Researcher: The target is a periplasmic or secreted lipoprotein from Actinomycetes, possibly one domain of it: MTGEFPSLEARQLLRVLGRLGYRVTRQDGSSHRWLEADGRPRLRLAFHDRVTVGPGLVRQILVKQVGLTVEEALEVIHGD

The starting nanobody, numbered sequentially, is: QLQLVESGGGLVQPGGSLRLSCEASGFTVSSYATAWYRQAPGKQRELVAFIKGNGYTNYADSVKGRFTISRDNAKNTVYLQMNSLRPEDTAIYYCAKLSYGYPYSGNNYWGKGTPVTVSS

A model of the two together, with the target as the first chain:
Amino acid sequence: MTGEFPSLEARQLLRVLGRLGYRVTRQDGSSHRWLEADGRPRLRLAFHDRVTVGPGLVRQILVKQVGLTVEEALEVIHGD
Amino acid sequence: QLQLVESGGGLVQPGGSLRLSCEASGFTVSSYATAWYRQAPGKQRELVAFIKGNGYTNYADSVKGRFTISRDNAKNTVYLQMNSLRPEDTAIYYCAKLSYGYPYSGNNYWGKGTPVTVSS
């Protein structure tokens, strides 16, 4: 099902995570970010704002790490 | 078109049990988070329990150990088993589809509710 996921720029992925309630709580240098959201797992992301995150990594972050279903992940990617 | 139809509410004595059902259409309960809320007269609607699309469950502190949320994916139905009922559990119980797999994070879609009364 990875083919259903888009590539996202890092900035776009951060906006998607913001819709889920994540906020950056720590940033080490220009690339390492720690994100937290109430009731969701803490995330550590290691990419610069301009990097394009491929479909597989987008899926891995939203489905495996955050714990969304594929359908929920696609909903939040295409949400407001 | 999304639809959530609750059933199973009624009058029960303190200490009794009820099982609420929520039949969903327009989405699958195996793919989206579904929740039970309740609203007592004069109070705000409050979260009771939810089951995430991946199957994980969560409960309000006031119902932990007494209520169990579950689902039957083949019937596209979510259940709330309510045991050891107390008068303060009296409320209209609502089923909801949760946006983004999280309570309070967006536009929920609501059923019409099923009333539960716990009294002697």
């Amino acid at each position: 099902m990875t083919g259903e996921f888009p590539s996202l720029e890092a900035r776009q992925l951060l906006r998607v995570l913001g819709r889920l309630g994540y906020r950056v709580t720590r940033q080490d240098g220009s690339s390492h970010r720690w994100l937290e959201a109430d009731g969701r797992p803490r995330l550590r992301l290691a990419f610069h704002d301009r990097v394009t995150v491929g479909p597989g990594l987008v899926r891995q972050i939203l489905v495996k790490q955050v714990g969304l279903t594929v359908e929920e992940a696609l909903e939040v990617i295409h949400g407001d | 078109q999304l639809q959530l139809v609750e059933s199973g509410g009624g009058l029960v004595q303190p200490g009794g049990s009820l099982r609420l059902s929520c039949e969903a259409s327009g989405f699958t309960v195996s793919s989206y988070a579904t929740a039970w809320y309740r609203q007592a007269p004069g109070k705000q609607r409050e979260l009771v329990a939810f089951i995430k699309g991946n199957g994980y469950t969560n409960y309000a502190d006031s119902v932990k150990g007494r209520f169990t949320i579950s689902r039957d994916n083949a019937k596209n139905t979510v259940y709330l088993q309510m045991n050891s009922l107390r008068p303060e559990d009296t409320a209209i119980y609502y089923c909801a589809k949760l946006s983004y797999g999280y309570p309070y994070s967006g536009n929920n879609y609501w059923g019409k509710g099923t009333p539960v009364t716990v009294s002697s």

Modeller: The structures and binding effects described here, however plausible, are computed rather than measured.

Researcher: Is binding gained or reduced with serine 30 to threonine, serine 31 to arginine and alanine 33 to arginine in the binder's CDR1, plus tyrosine 100 to asparagine in CDR3?

Modeller: Reduced, by prediction, so the starting design remains the template. The variant has no reliable pose. It gives up the ring lying against target Leu20, Glu75 and Val76, but no single substitution can be blamed.

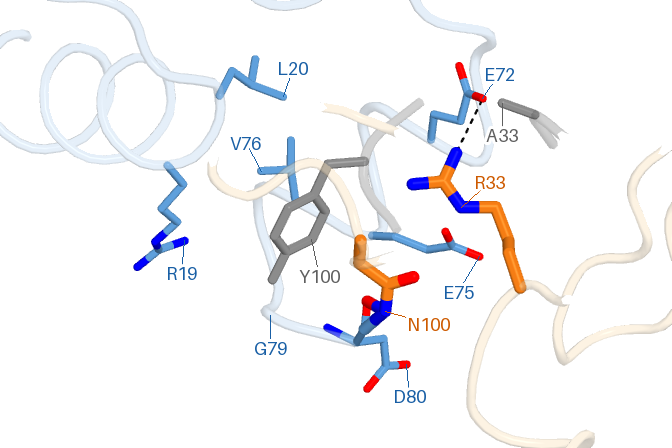
Tyrosine 100 to asparagine and alanine 33 to arginine near target Leu20, Glu72 and Val76, with old side chains gray, new ones orange and target residues blue. The close-ups each come from a single predicted structure, whose polar contacts are dashed; the text follows the consensus of the predictions, so the two can differ.

Researcher: How would binding shift with serine 31 to lysine, lysine 52 to glutamine, serine 99 to arginine and tyrosine 102 to asparagine?

Modeller: It is predicted to strengthen greatly, and this becomes the template. Binder Lys31 and Arg99 form salt bridges with target Glu71 and Asp80, respectively. In CDR2, Gln52 hydrogen-bonds to the target's Gly39 backbone, where lysine had no lasting contact. Binder Asn102 trades packing on target Arg40 for Leu20 and bonds to the Arg19 backbone. Charge pairing and backbone bonding may both help, though their shares are unknown.

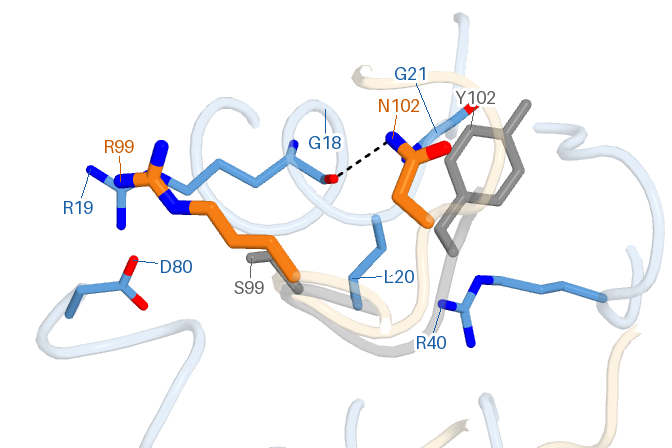
Tyrosine 102 to asparagine and serine 99 to arginine near target Arg19, Leu20 and Asp80, with the old binder overlaid on the new pose.

Researcher: Is glutamine 52 to valine an upgrade?

Modeller: No, a large predicted downgrade. Valine only grazes target Glu72, and its short, nonpolar side chain cannot keep the hydrogen bond to Gly39.

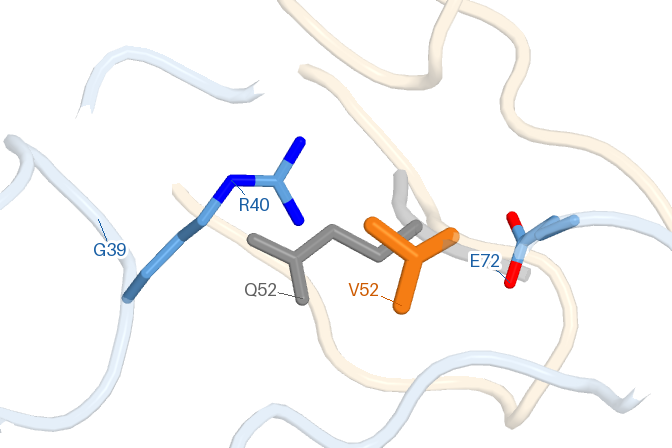
Glutamine 52 to valine near target Gly39, Arg40 and Glu72.

Researcher: Is binding gained or reduced with asparagine 54 to glutamine in CDR2?

Modeller: Neither; it's modelled as about unchanged, so the template keeps Asn54. The longer amide retains the bond to target Gly67's backbone, adds one to Leu68 and rests against both and Thr69. The extra contacts bring no evident benefit.

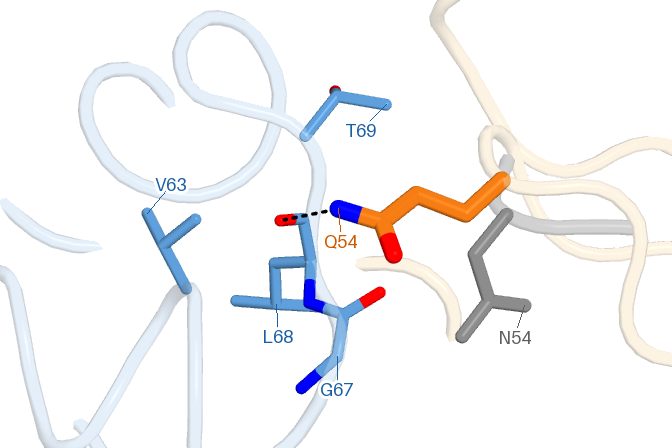
Asparagine 54 to glutamine near target Gly67, Leu68 and Thr69.

Researcher: How would binding shift with asparagine 102 to histidine in CDR3?

Modeller: It is expected to weaken. The backbone hydrogen bond moves from target Arg19 to Leu20, and binder Tyr32 loses touch with target Glu75. The small amide may fit this backbone better than a ring.

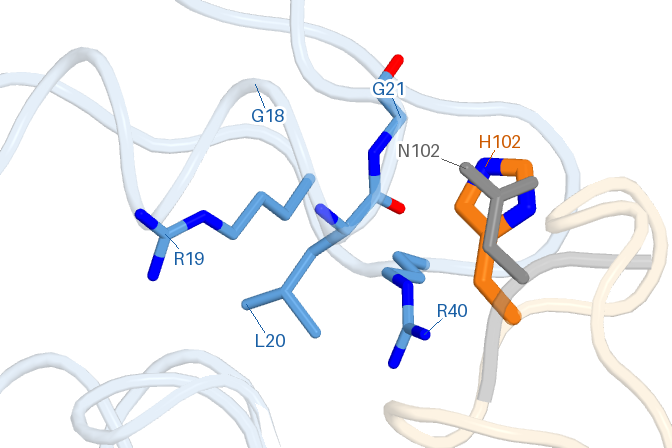
Asparagine 102 to histidine near target Arg19 and Leu20.

Researcher: Is tyrosine 32 to leucine, in CDR1, an upgrade?

Modeller: No, a predicted downgrade. Leucine still lies against target Glu71 and Glu72 but misses Glu75, and offers these acidic residues nothing polar.

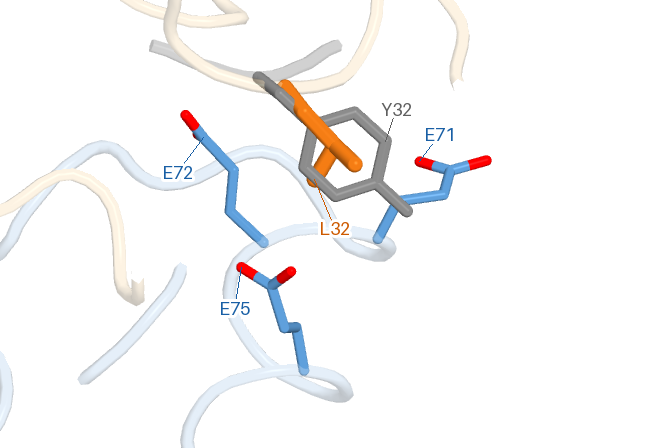
Tyrosine 32 to leucine near target Glu71, Glu72 and Glu75.

Researcher: Is binding gained or reduced with tyrosine 32 to lysine?

Modeller: Gained, by prediction, and Lys32 enters the template. It forms salt bridges with target Glu71 and Glu75, suggesting that positive charge suits this patch better than packing alone. Binder Lys31 loses its hold on target Thr69 and Glu71, while binder Phe50 and Tyr56 settle against the target loop around Gly39.

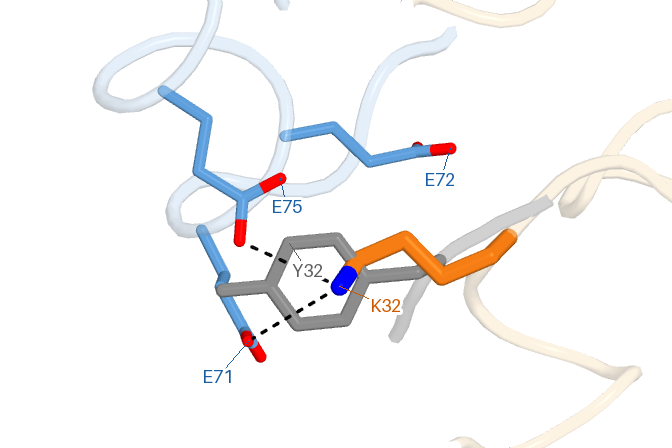
Tyrosine 32 to lysine near target Glu71, Glu72 and Glu75.

Researcher: How would binding shift with lysine 32 to histidine, glutamine 52 to threonine, threonine 57 to isoleucine and asparagine 102 to phenylalanine?

Modeller: It is predicted to weaken sharply. The pose moves, and binder His32 offers a hydrogen bond to target Glu75 in place of salt bridges, although binder Lys31 regains its own. Binder Thr52 and Ile57 make no stable contact, and Phe102 leaves the target's Arg19 region for Asp38, Gly39 and Arg40. These effects cannot be separated.

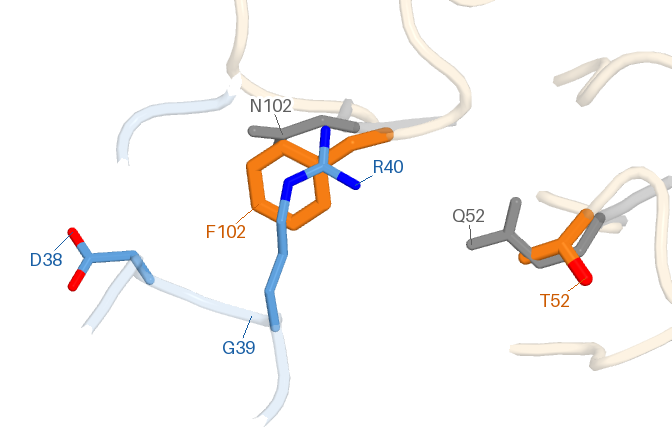
Asparagine 102 to phenylalanine and glutamine 52 to threonine near target Asp38, Gly39 and Arg40, with the old binder overlaid on the new pose.

Researcher: Is combining lysine 32 to tyrosine, glutamine 52 to arginine, asparagine 102 to tyrosine and tyrosine 104 to leucine an upgrade?

Modeller: No, a large computed downgrade. In a shifted pose, binder Arg52 reaches the backbone of target Val66 and Gly67. But the binder loses Lys32's salt bridges, Asn102's bond to target Arg19 and Tyr104's bond to target Asp38, any of which could matter.

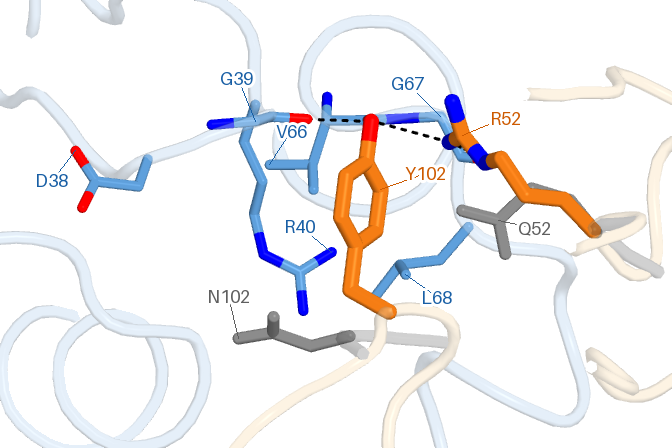
Asparagine 102 to tyrosine and glutamine 52 to arginine near target Arg40, Val66 and Gly67, with the old binder overlaid on the new pose.

Researcher: Is binding gained or reduced with glutamine 52 to lysine?

Modeller: Greatly reduced, by prediction, with no dependable pose. The template's glutamine rests against target Arg40, where another positive charge may be unwelcome.

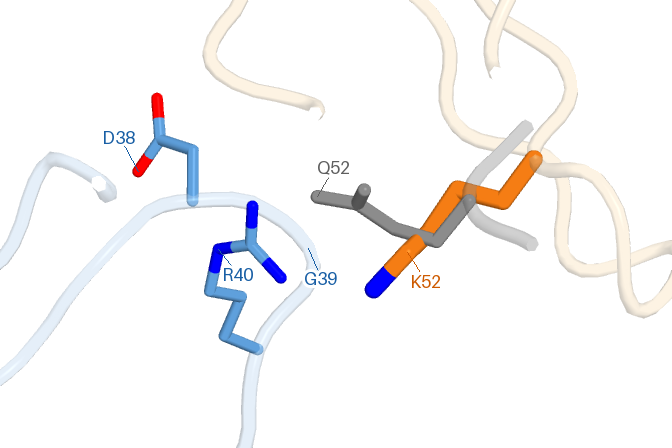
Glutamine 52 to lysine near target Asp38, Gly39 and Arg40.

Researcher: How would binding shift with phenylalanine 50 to leucine in CDR2?

Modeller: It is expected to strengthen, and Leu50 joins the template. Leucine keeps contact with target Asp38 but releases Gly39. Binder Gln52 now lies against that glycine and hydrogen-bonds to target Arg40 and the Asp38 backbone, so a smaller neighbour may let it seat better. This apparently outweighs binder Lys32 losing target Glu71 and Glu72, and binder Asn54 losing target Gly67.

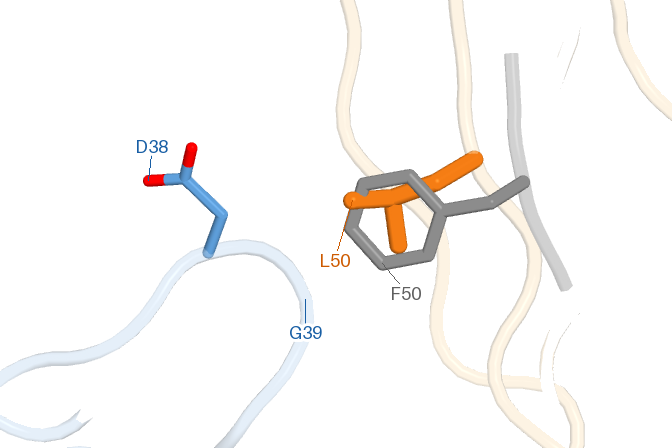
Phenylalanine 50 to leucine near target Asp38 and Gly39.

Researcher: Is glutamine 52 to tryptophan an upgrade?

Modeller: No, a steep predicted downgrade. No trustworthy pose emerges; the bulky ring probably cannot reproduce the amide's bonds to target Asp38 and Arg40.

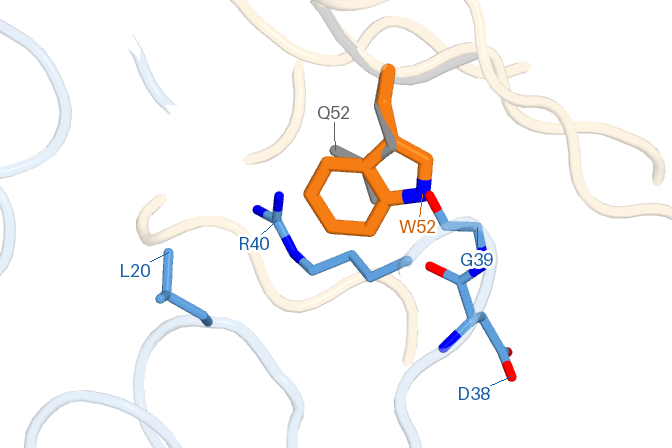
Glutamine 52 to tryptophan near target Asp38 and Arg40, with the variant overlaid on the template's pose.

Researcher: Is binding gained or reduced with glycine 101 to asparagine in CDR3?

Modeller: Much reduced, by prediction, and the pose is uncertain. Glycine only brushes target Leu20 and Arg40, so contacts explain little. The loop may need its flexibility or small size.

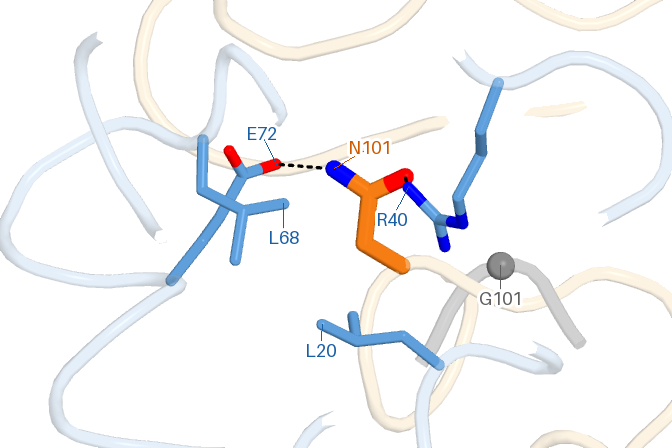
Glycine 101 to asparagine near target Leu20 and Arg40.

Researcher: How would binding shift with glutamine 52 to lysine, now that the binder has Leu50?

Modeller: It is again predicted to weaken greatly, without a settled pose. Lysine cannot both donate and accept hydrogen bonds, as glutamine seems to with target Asp38 and Arg40.

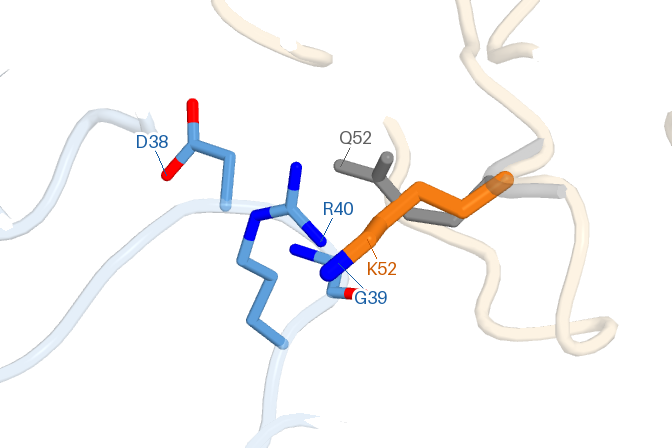
Glutamine 52 to lysine near target Asp38 and Arg40, with the variant overlaid on the template's pose.

Researcher: Is lysine 32 to tyrosine, on its own, an upgrade?

Modeller: No, a modelled downgrade. Packing against target Glu72 replaces the salt bridge to Glu75, again suggesting that charge matters here. Binder Arg99 and Tyr100 also lose their bonds to the target's Gly79 backbone.

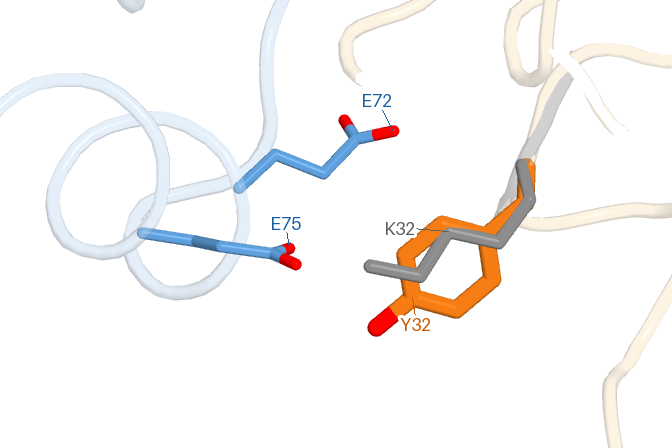
Lysine 32 to tyrosine near target Glu72 and Glu75.

Researcher: Is binding gained or reduced with glutamine 52 to aspartate, threonine 57 to leucine, asparagine 58 to glutamine and asparagine 102 to threonine?

Modeller: Sharply reduced, by prediction, leaving no credible pose. The variant removes the amides bonding to target Asp38 and Arg40 and to the Gly18 and Arg19 backbone. That is a plausible cause, but no substitution is isolated.

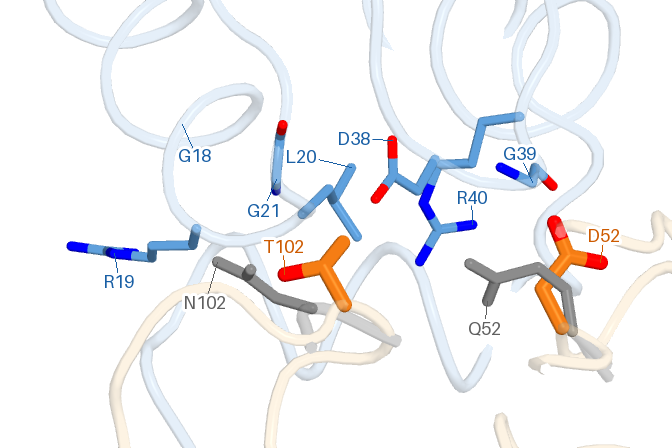
Asparagine 102 to threonine and glutamine 52 to aspartate near target Gly18, Arg19, Asp38 and Arg40, with the variant overlaid on the template's pose.

Researcher: Which design is best overall?

Modeller: The template carrying Lys31, Lys32, Leu50, Gln52, Arg99 and Asn102, predicted to bind far better than the start: QLQLVESGGGLVQPGGSLRLSCEASGFTVSKKATAWYRQAPGKQRELVALIQGNGYTNYADSVKGRFTISRDNAKNTVYLQMNSLRPEDTAIYYCAKLRYGNPYSGNNYWGKGTPVTVSS

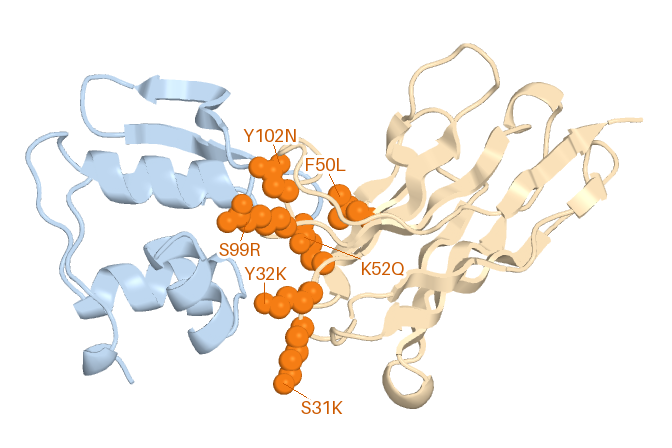
The final complex, with the target pale blue, the binder pale orange and side chains that differ from the start as orange spheres.

Researcher: What does this target want from a binder?

Modeller: The predictions favor glutamine at binder position 52, bonding to the target's Asp38 to Arg40 loop, with leucine rather than phenylalanine nearby at 50. They favor a positive lysine at binder position 32, facing target Glu75, and a small amide at binder position 102, against the target's Gly18 and Arg19 backbone.

Binder Tyr100 lies across target Leu20 and Val76 and, with binder Arg99, bonds to the target's Gly79 and Asp80 backbone. Binder Tyr56, Asn58 and Tyr104 also line the target's Asp38 loop. None of these is varied alone, so their requirements are less certain.

The predictions argue against replacing the binder's Gln52, whether with something shorter, bulkier or charged, and against asparagine for Gly101, histidine at 102, and leucine or tyrosine at 32.